An antibody Fv against chorismate mutase

Our starting design is an antibody Fv that sits on a mostly helical surface of chorismate mutase from Methanobacteriaceae. None of these binders was made or tested; all structures and effects on binding are computed predictions.

Target sequence: MEHQSLNKERFKDLENSKKILEDSRREIDQIDSELIDLIQKRTSLAKDIVMAKIALDMDIYDESREKLIYEKIIKIANDKDLNENIRNSIIEIVNILTSLSKSEQKKIIDKNL

Starting design: VH: QVQLQQSGPRLVRPSQTLSLTCAISGDSVSSSVSVWSWIRQSPSRGLEWLGRTSYQYKWENEYAVSVKSRITVNPDTSRNQFTLQLNSVTPEDTALYYCARSNNGFFQSLFDYWGQGTLVTVSS VL: QSALTQPASVSGSPGQSITISCTGTSSDVRNLYGLTWYQQHPDKAPKVLLYYADLRASGVSSRFSGSKSGNTASLTISGLQAEDQADYHCSSRARDDTWVFGGGTKLTVL

This is the structural model for those sequences.
């Protein structure tokens, strides 16, 4: 973006900047609401996942699945041309979500003893 | 950046308790994504995982069978550290002791940060 | 040892490639879950080289590569350099949710 501006549009540029800021904040608020809904939905699958693993006589910890998830995230990031900073942040976020899911699965197992 | 700083005595007499402390910076001992372990190394046995403490929805500990009857690993959230206590030591417990971090998520099978190591001699 | 077996020593010349094996010998580690390779120079803590058998840790040269087939994992170091002279350890997650290390391999660069 050009940092030089025409003098006669200086006040119009300030009003546009204020509107852009306000619109961006509203869009972020909507995105945050959607993220929370998706996190809640993802976490709620812990019961179905753990019950299926029990029925299939599988360990709760499935490292081949974890490696697959990691590789899928890298592929998605590459397909979207995400920079390294954003990609690394997404990996950390999914790592937290994976840990949360395992914690919920463990709660379900401990409660059903 | 995560750093692990160890402290504790370097000489312990047989039958006494070996006690070591690992202070954490750049992470929290109560982090739900982190697991805190003690590992030791000797010429005769190589690297040997001893035990861990971790917090998920509750504190959990796990210990290697070889030391399970003698070991305790405790978190200290107020000081952001965790400790090793190994009771009834013998000269065979002489080793270089490390604390280390692993992960509960994707990378739960690797120790990515290690303390500087503490050589503990059990003198007979 | 009964759980993870590594050769005690391996040697090579600068520029050569060498391979270090790690074999799970018991049912507790046969699948080599979370197979991780560490490099350890004298008087230093181990440093992660590879995890999940073939993924390189941040900052690790592409000269280090890994593979896993059945109960055996391999670390390959191509274009050997003097600073590669170190001890190399493998580790795996056992079925009882503990960690197991191999006996270690001393690499000598001649």

The prefixes H: and L: mark the binder's heavy and light chains, and target residues have no prefix. Numbering runs sequentially along each chain, without an antibody scheme.

CDR-H3 lays H:F106 and H:F107 against a largely hydrophobic patch that includes I69, Y70, I91 and V94. CDR-H1 meets I96 and S99, CDR-H2 reaches K106, K107 and D110, and the light chain faces the stretch from E63 to Y70. Each step starts from the best design so far.

H:V33 in CDR-H1 rests on I96, while H:Y57 in CDR-H2 lies against K106 and K107 and hydrogen-bonds to D110. Is binding preserved with H:V33M and H:Y57V? No, it is predicted to be reduced, so we keep the start. The variant has no reliable pose. Valine probably cannot replace the tyrosine's reach or hydroxyl, though methionine may share the blame.

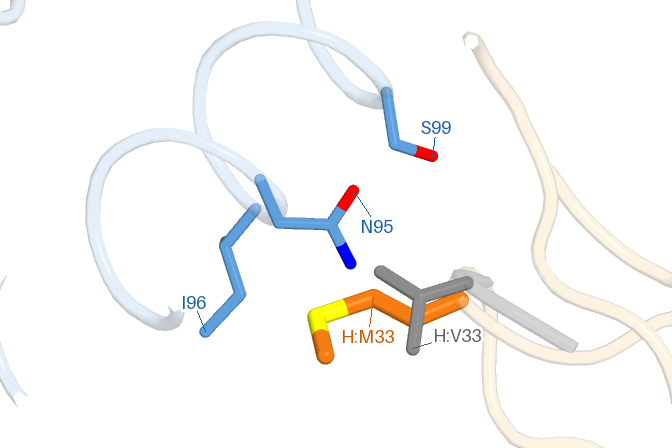
H:V33M overlaid on the earlier pose near N95, I96 and S99, with the old side chain gray, the new one orange and target residues blue. Dashes in these pictures mark polar contacts in a single prediction; the text follows the consensus of the predictions, so the two can differ.

H:F107 contacts Y70 and I91, and L:D97 in CDR-L3 grazes Y61. With H:F107Y and L:D97Y, would you call the binder stronger or weaker? Neither; predicted binding is comparable, and the start stays. H:Y107 now hydrogen-bonds to E92 and touches N95, L:Y97 leans on Y61, and L:R93 gains a salt bridge to D59. These may simply offset the lost hydrophobic packing.

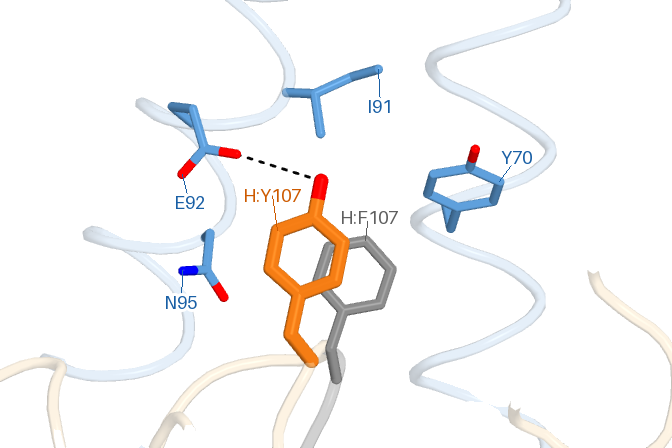
H:F107Y with Y70, I91, E92 and N95.

H:K58 in CDR-H2 forms a salt bridge with D110, while H:S109 in CDR-H3 has no consistent partner. Is H:K58R with H:S109G an upgrade or a downgrade? Neither; it is a sideways move in the predictions, and is set aside. Arginine keeps the charge and the bridge. H:F107 loses I91 and H:Q108 its hydrogen bond to E66, apparently at little cost.

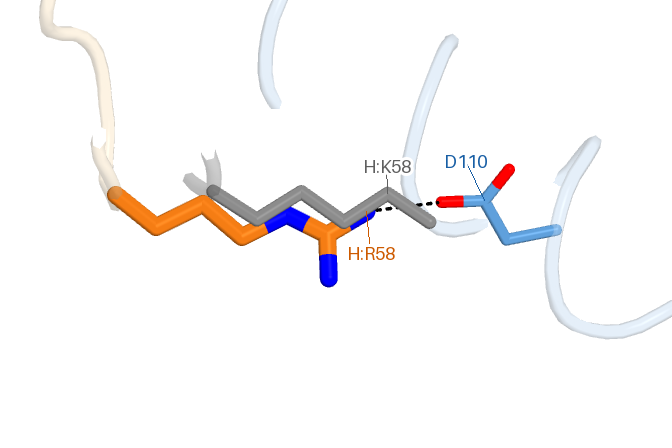
H:K58R beside D110.

H:V33 touches I96, and the backbone of H:G105 in CDR-H3 hydrogen-bonds to K102. What is the net effect of H:V33L with H:G105R? A large net loss in predicted binding, and both are dropped. No dependable structure shows why. Arginine could crowd the loop and repel K102, but we cannot separate its effect from the leucine's.

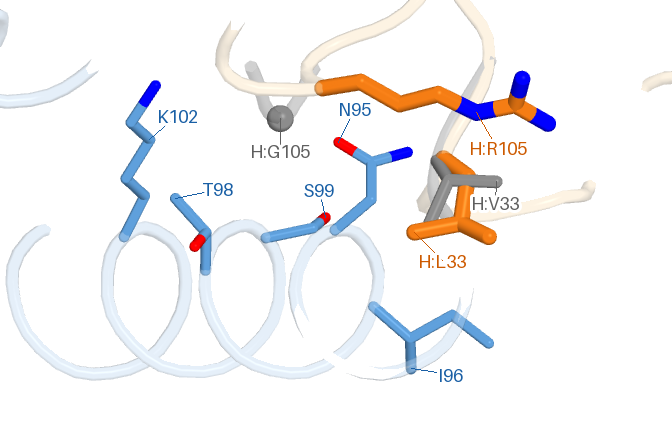
H:G105R and H:V33L overlaid on the earlier pose near I96, S99 and K102.

Now take H:V33I, again at I96, with H:Q56E, where the CDR-H2 glutamine only brushes S99 and S103. Is binding preserved? Yes, essentially, by prediction, and the start holds its place. Isoleucine reaches both I96 and S99, and glutamate pairs with the positive K106, while L:L55 loses K67. Even a new salt bridge need not bring an overall gain.

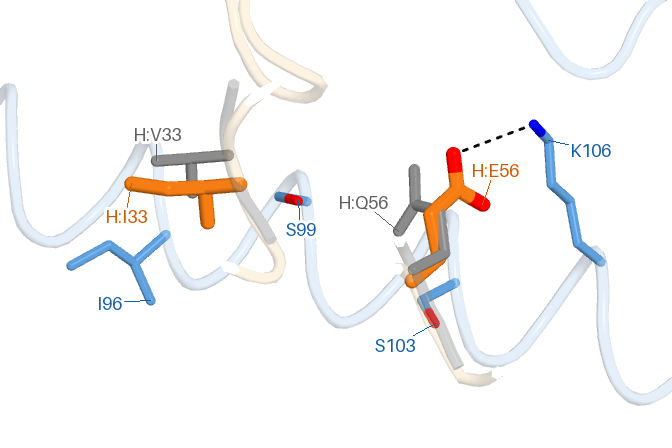
H:V33I and H:Q56E with I96, S99, S103 and K106.

L:D54 in CDR-L2 makes a salt bridge with K67, and L:D97 just reaches Y61. Would L:D54W with L:D97M give a stronger or weaker binder? Much weaker, as modelled, so neither is kept. The pose is uncertain, but trading the partner of K67 for a bulky neutral ring is a plausible cause. Methionine may contribute too.

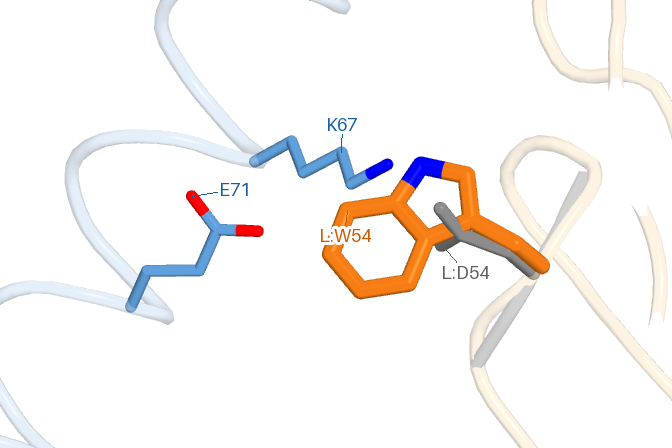
L:D54W overlaid on the earlier pose near K67 and E71.

In CDR-H3, H:F106 contacts E66, I69, I73, V94 and N95, while H:Q108 touches Y61 and hydrogen-bonds to E66. Is H:F106L with H:Q108P an upgrade or a downgrade? Neither; expected binding stays level, and we retain the start. Leucine fits against I69, V94, N95 and T98, keeping a backbone hydrogen bond to N95, while proline only skims E66 and K102. An aromatic ring seems optional at H:106.

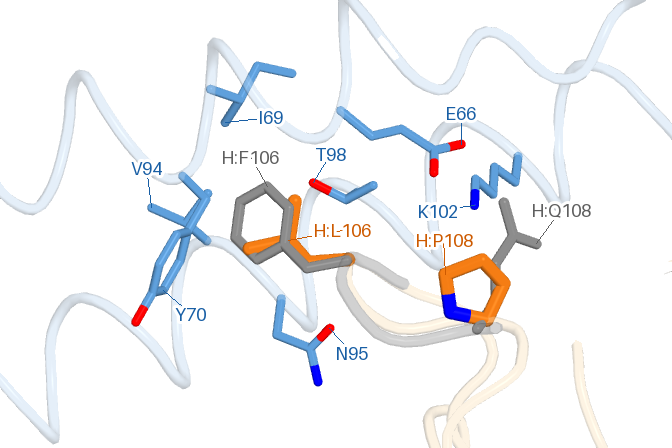
H:F106L and H:Q108P with E66, I69, V94, N95, T98 and K102.

H:Y57 engages K106, K107 and D110, and L:L55 in CDR-L2 covers K67 and Y70. What is the net effect of H:Y57W with L:L55G? A net loss in computed binding, so we discard the pair. Without a trustworthy pose, we can only infer that tryptophan misses the hydroxyl's bond to D110, that glycine gives up useful packing, or both.

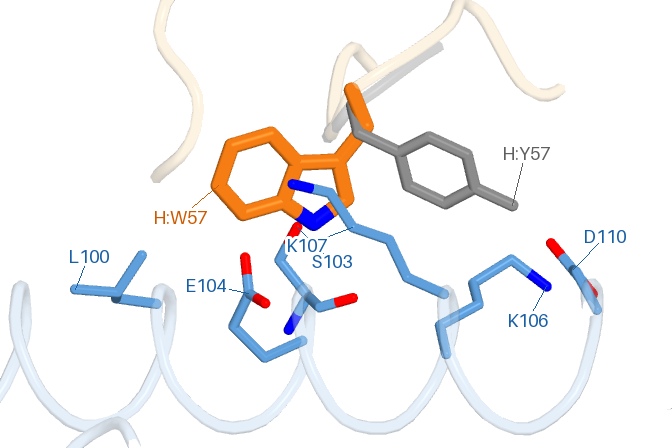
H:Y57W overlaid on the earlier pose near S103, K106, K107 and D110.

Recall that H:K58 pairs with D110, and H:Q108 meets Y61 and E66. Does binding survive H:K58R with H:Q108G? Yes, it is predicted to be essentially preserved, leaving the start in place. The salt bridge persists, and glycine makes no lasting contact. H:N103 loses its hydrogen bond to N95, but H:N104 settles on S99 and H:F107 on N95, perhaps in compensation.

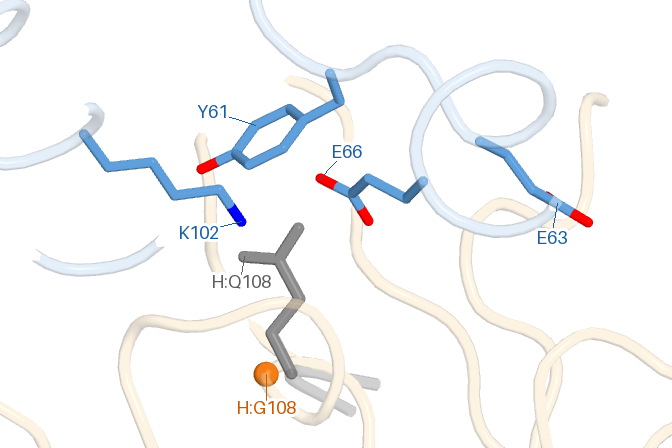
H:Q108G with Y61, E63, E66 and K102.

H:F106 occupies the patch around I69 and V94, while L:Y33 in CDR-L1 hardly reaches E63. Would you expect stronger or weaker binding from H:F106H with L:Y33L? Neither; the prediction is much as before, and the start remains. Histidine keeps most of the ring's contacts and hydrogen-bonds to T98, while leucine finds Y61. The patch appears to tolerate some polarity.

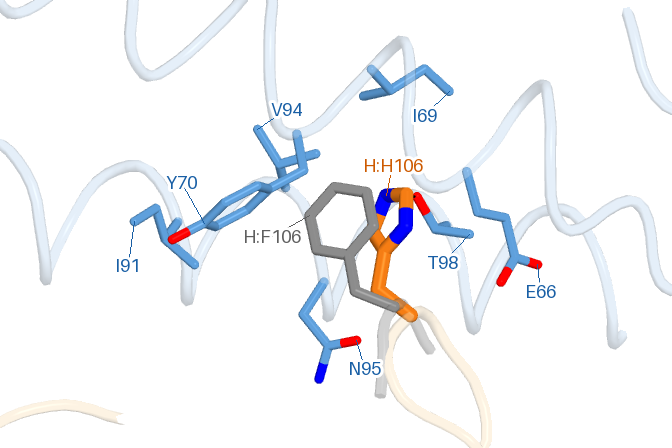
H:F106H with E66, I69, V94, N95 and T98.

Consider H:Y57Q, replacing the ring against K106, K107 and D110, with H:Q108L, replacing the amide at Y61 and E66. An upgrade or a downgrade? A steep downgrade in predicted binding, and we leave it. The variant cannot be placed with confidence. Since variants with proline or glycine at H:108 hold level, the lost tyrosine is the likelier cause, though leucine may sit poorly beside the charged E66.

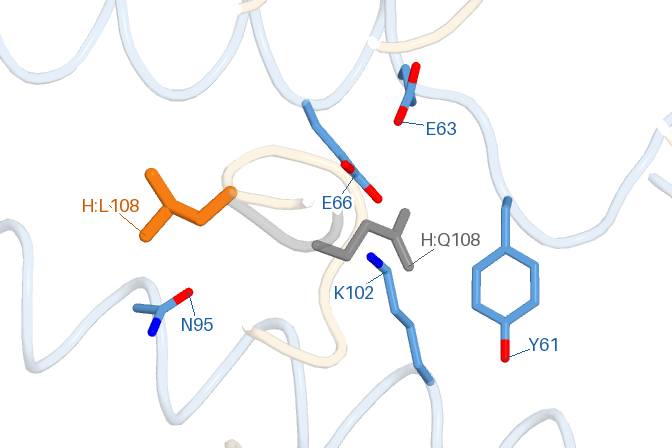
H:Q108L overlaid on the earlier pose near Y61, E63, E66 and K102.

Return to H:F106 on its hydrophobic patch and L:Y33 at the edge of E63. What is the net effect of H:F106L with L:Y33D? A net gain in predicted binding, and this becomes the best design so far. Leucine contacts E66, I69 and N95 and keeps the backbone bond. Aspartate fits against E63 and S64, H:Q108 adds packing with E66 and K102, and L:Y52 loses E63. Because H:F106L brings no gain alongside H:Q108P, L:Y33D may be responsible, unless proline masks a benefit. Beside the acidic E63, a smaller size is a likelier advantage than charge.

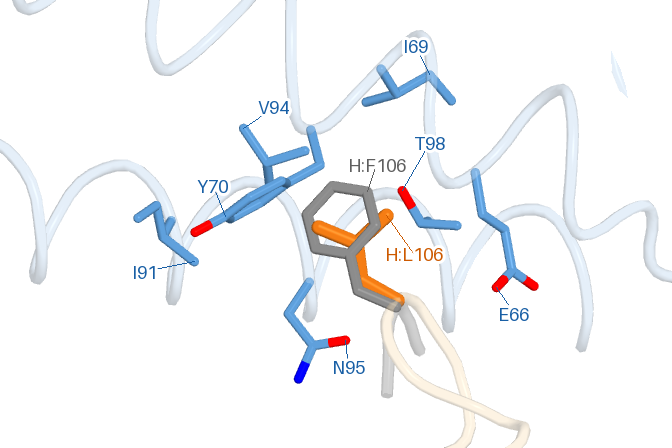
H:F106L with E66, I69, V94 and N95.

In this design, H:Q108 touches Y61 and K102 and hydrogen-bonds to E66, and H:S109 now hydrogen-bonds to E63. Is binding preserved with H:Q108S and H:S109D? Preserved and improved, by prediction, so both carry forward. H:S108 keeps Y61 and bonds to E66 through both side chain and backbone, while H:N104 gains hydrogen bonds to Y61 and S99. H:D109 presses a negative charge against E63. The smaller serine may seat the loop well enough to outweigh that repulsion.

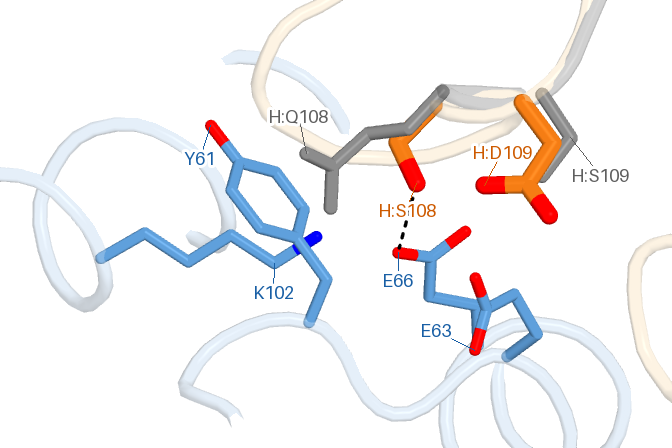
H:Q108S and H:S109D with Y61, E63, E66 and K102.

H:D109 thus lies against E63, while the framework residue L:Y51 hydrogen-bonds to Y70. Would H:D109S with L:Y51F make a stronger or weaker binder? Stronger, as computed, and we keep both. Serine restores the hydrogen bond to E63, phenylalanine rests against Y70, and the H:F107 backbone gains a bond to E66. Relief of repulsion is a likely reason, although this step isolates neither change.

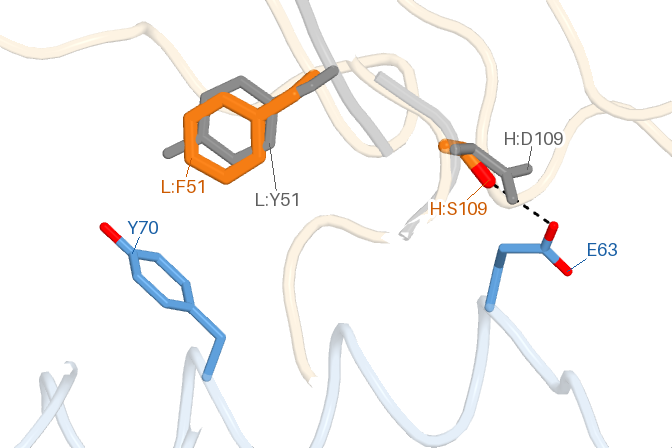
H:D109S and L:Y51F with E63 and Y70.

The best design overall carries H:F106L, H:Q108S, L:Y33D and L:Y51F. It is predicted to bind far better than the start, with moderate confidence in its modelled interface.

Final design: VH: QVQLQQSGPRLVRPSQTLSLTCAISGDSVSSSVSVWSWIRQSPSRGLEWLGRTSYQYKWENEYAVSVKSRITVNPDTSRNQFTLQLNSVTPEDTALYYCARSNNGLFSSLFDYWGQGTLVTVSS VL: QSALTQPASVSGSPGQSITISCTGTSSDVRNLDGLTWYQQHPDKAPKVLLFYADLRASGVSSRFSGSKSGNTASLTISGLQAEDQADYHCSSRARDDTWVFGGGTKLTVL

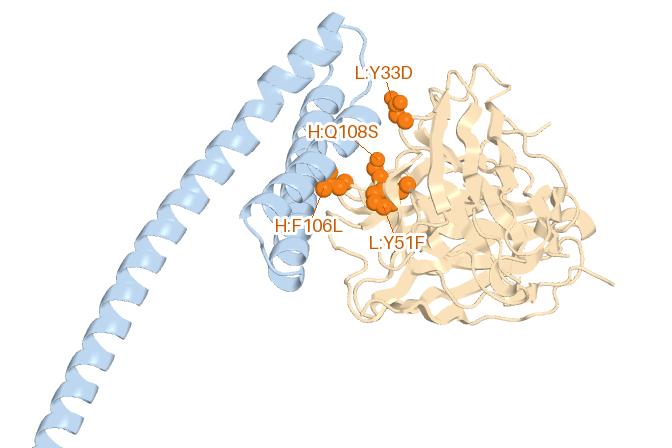
The whole final complex, with the target pale blue, the binder pale orange and side chains that differ from the start as orange spheres.

So what does this target want? The predictions favor a CDR-H3 with hydrophobic side chains at H:106 and H:107 for I69, Y70 and I91, small hydroxyl-bearing ones at H:108 and H:109 for E66 and E63, and hydrogen bonds from H:N103, H:N104 and H:G105 to N95, S99 and K102. Around that loop, they favor valine or isoleucine at H:33, tyrosine at H:57, a compact aspartate at L:33, an acid at L:54 for K67, and nonpolar side chains at L:51 and L:55 against Y70.

They argue against replacing H:Y57, putting bulk at H:105 or L:54, stripping L:55 to glycine, or leaving an acid at H:109. Since the changes all come in pairs, each of these preferences remains an inference.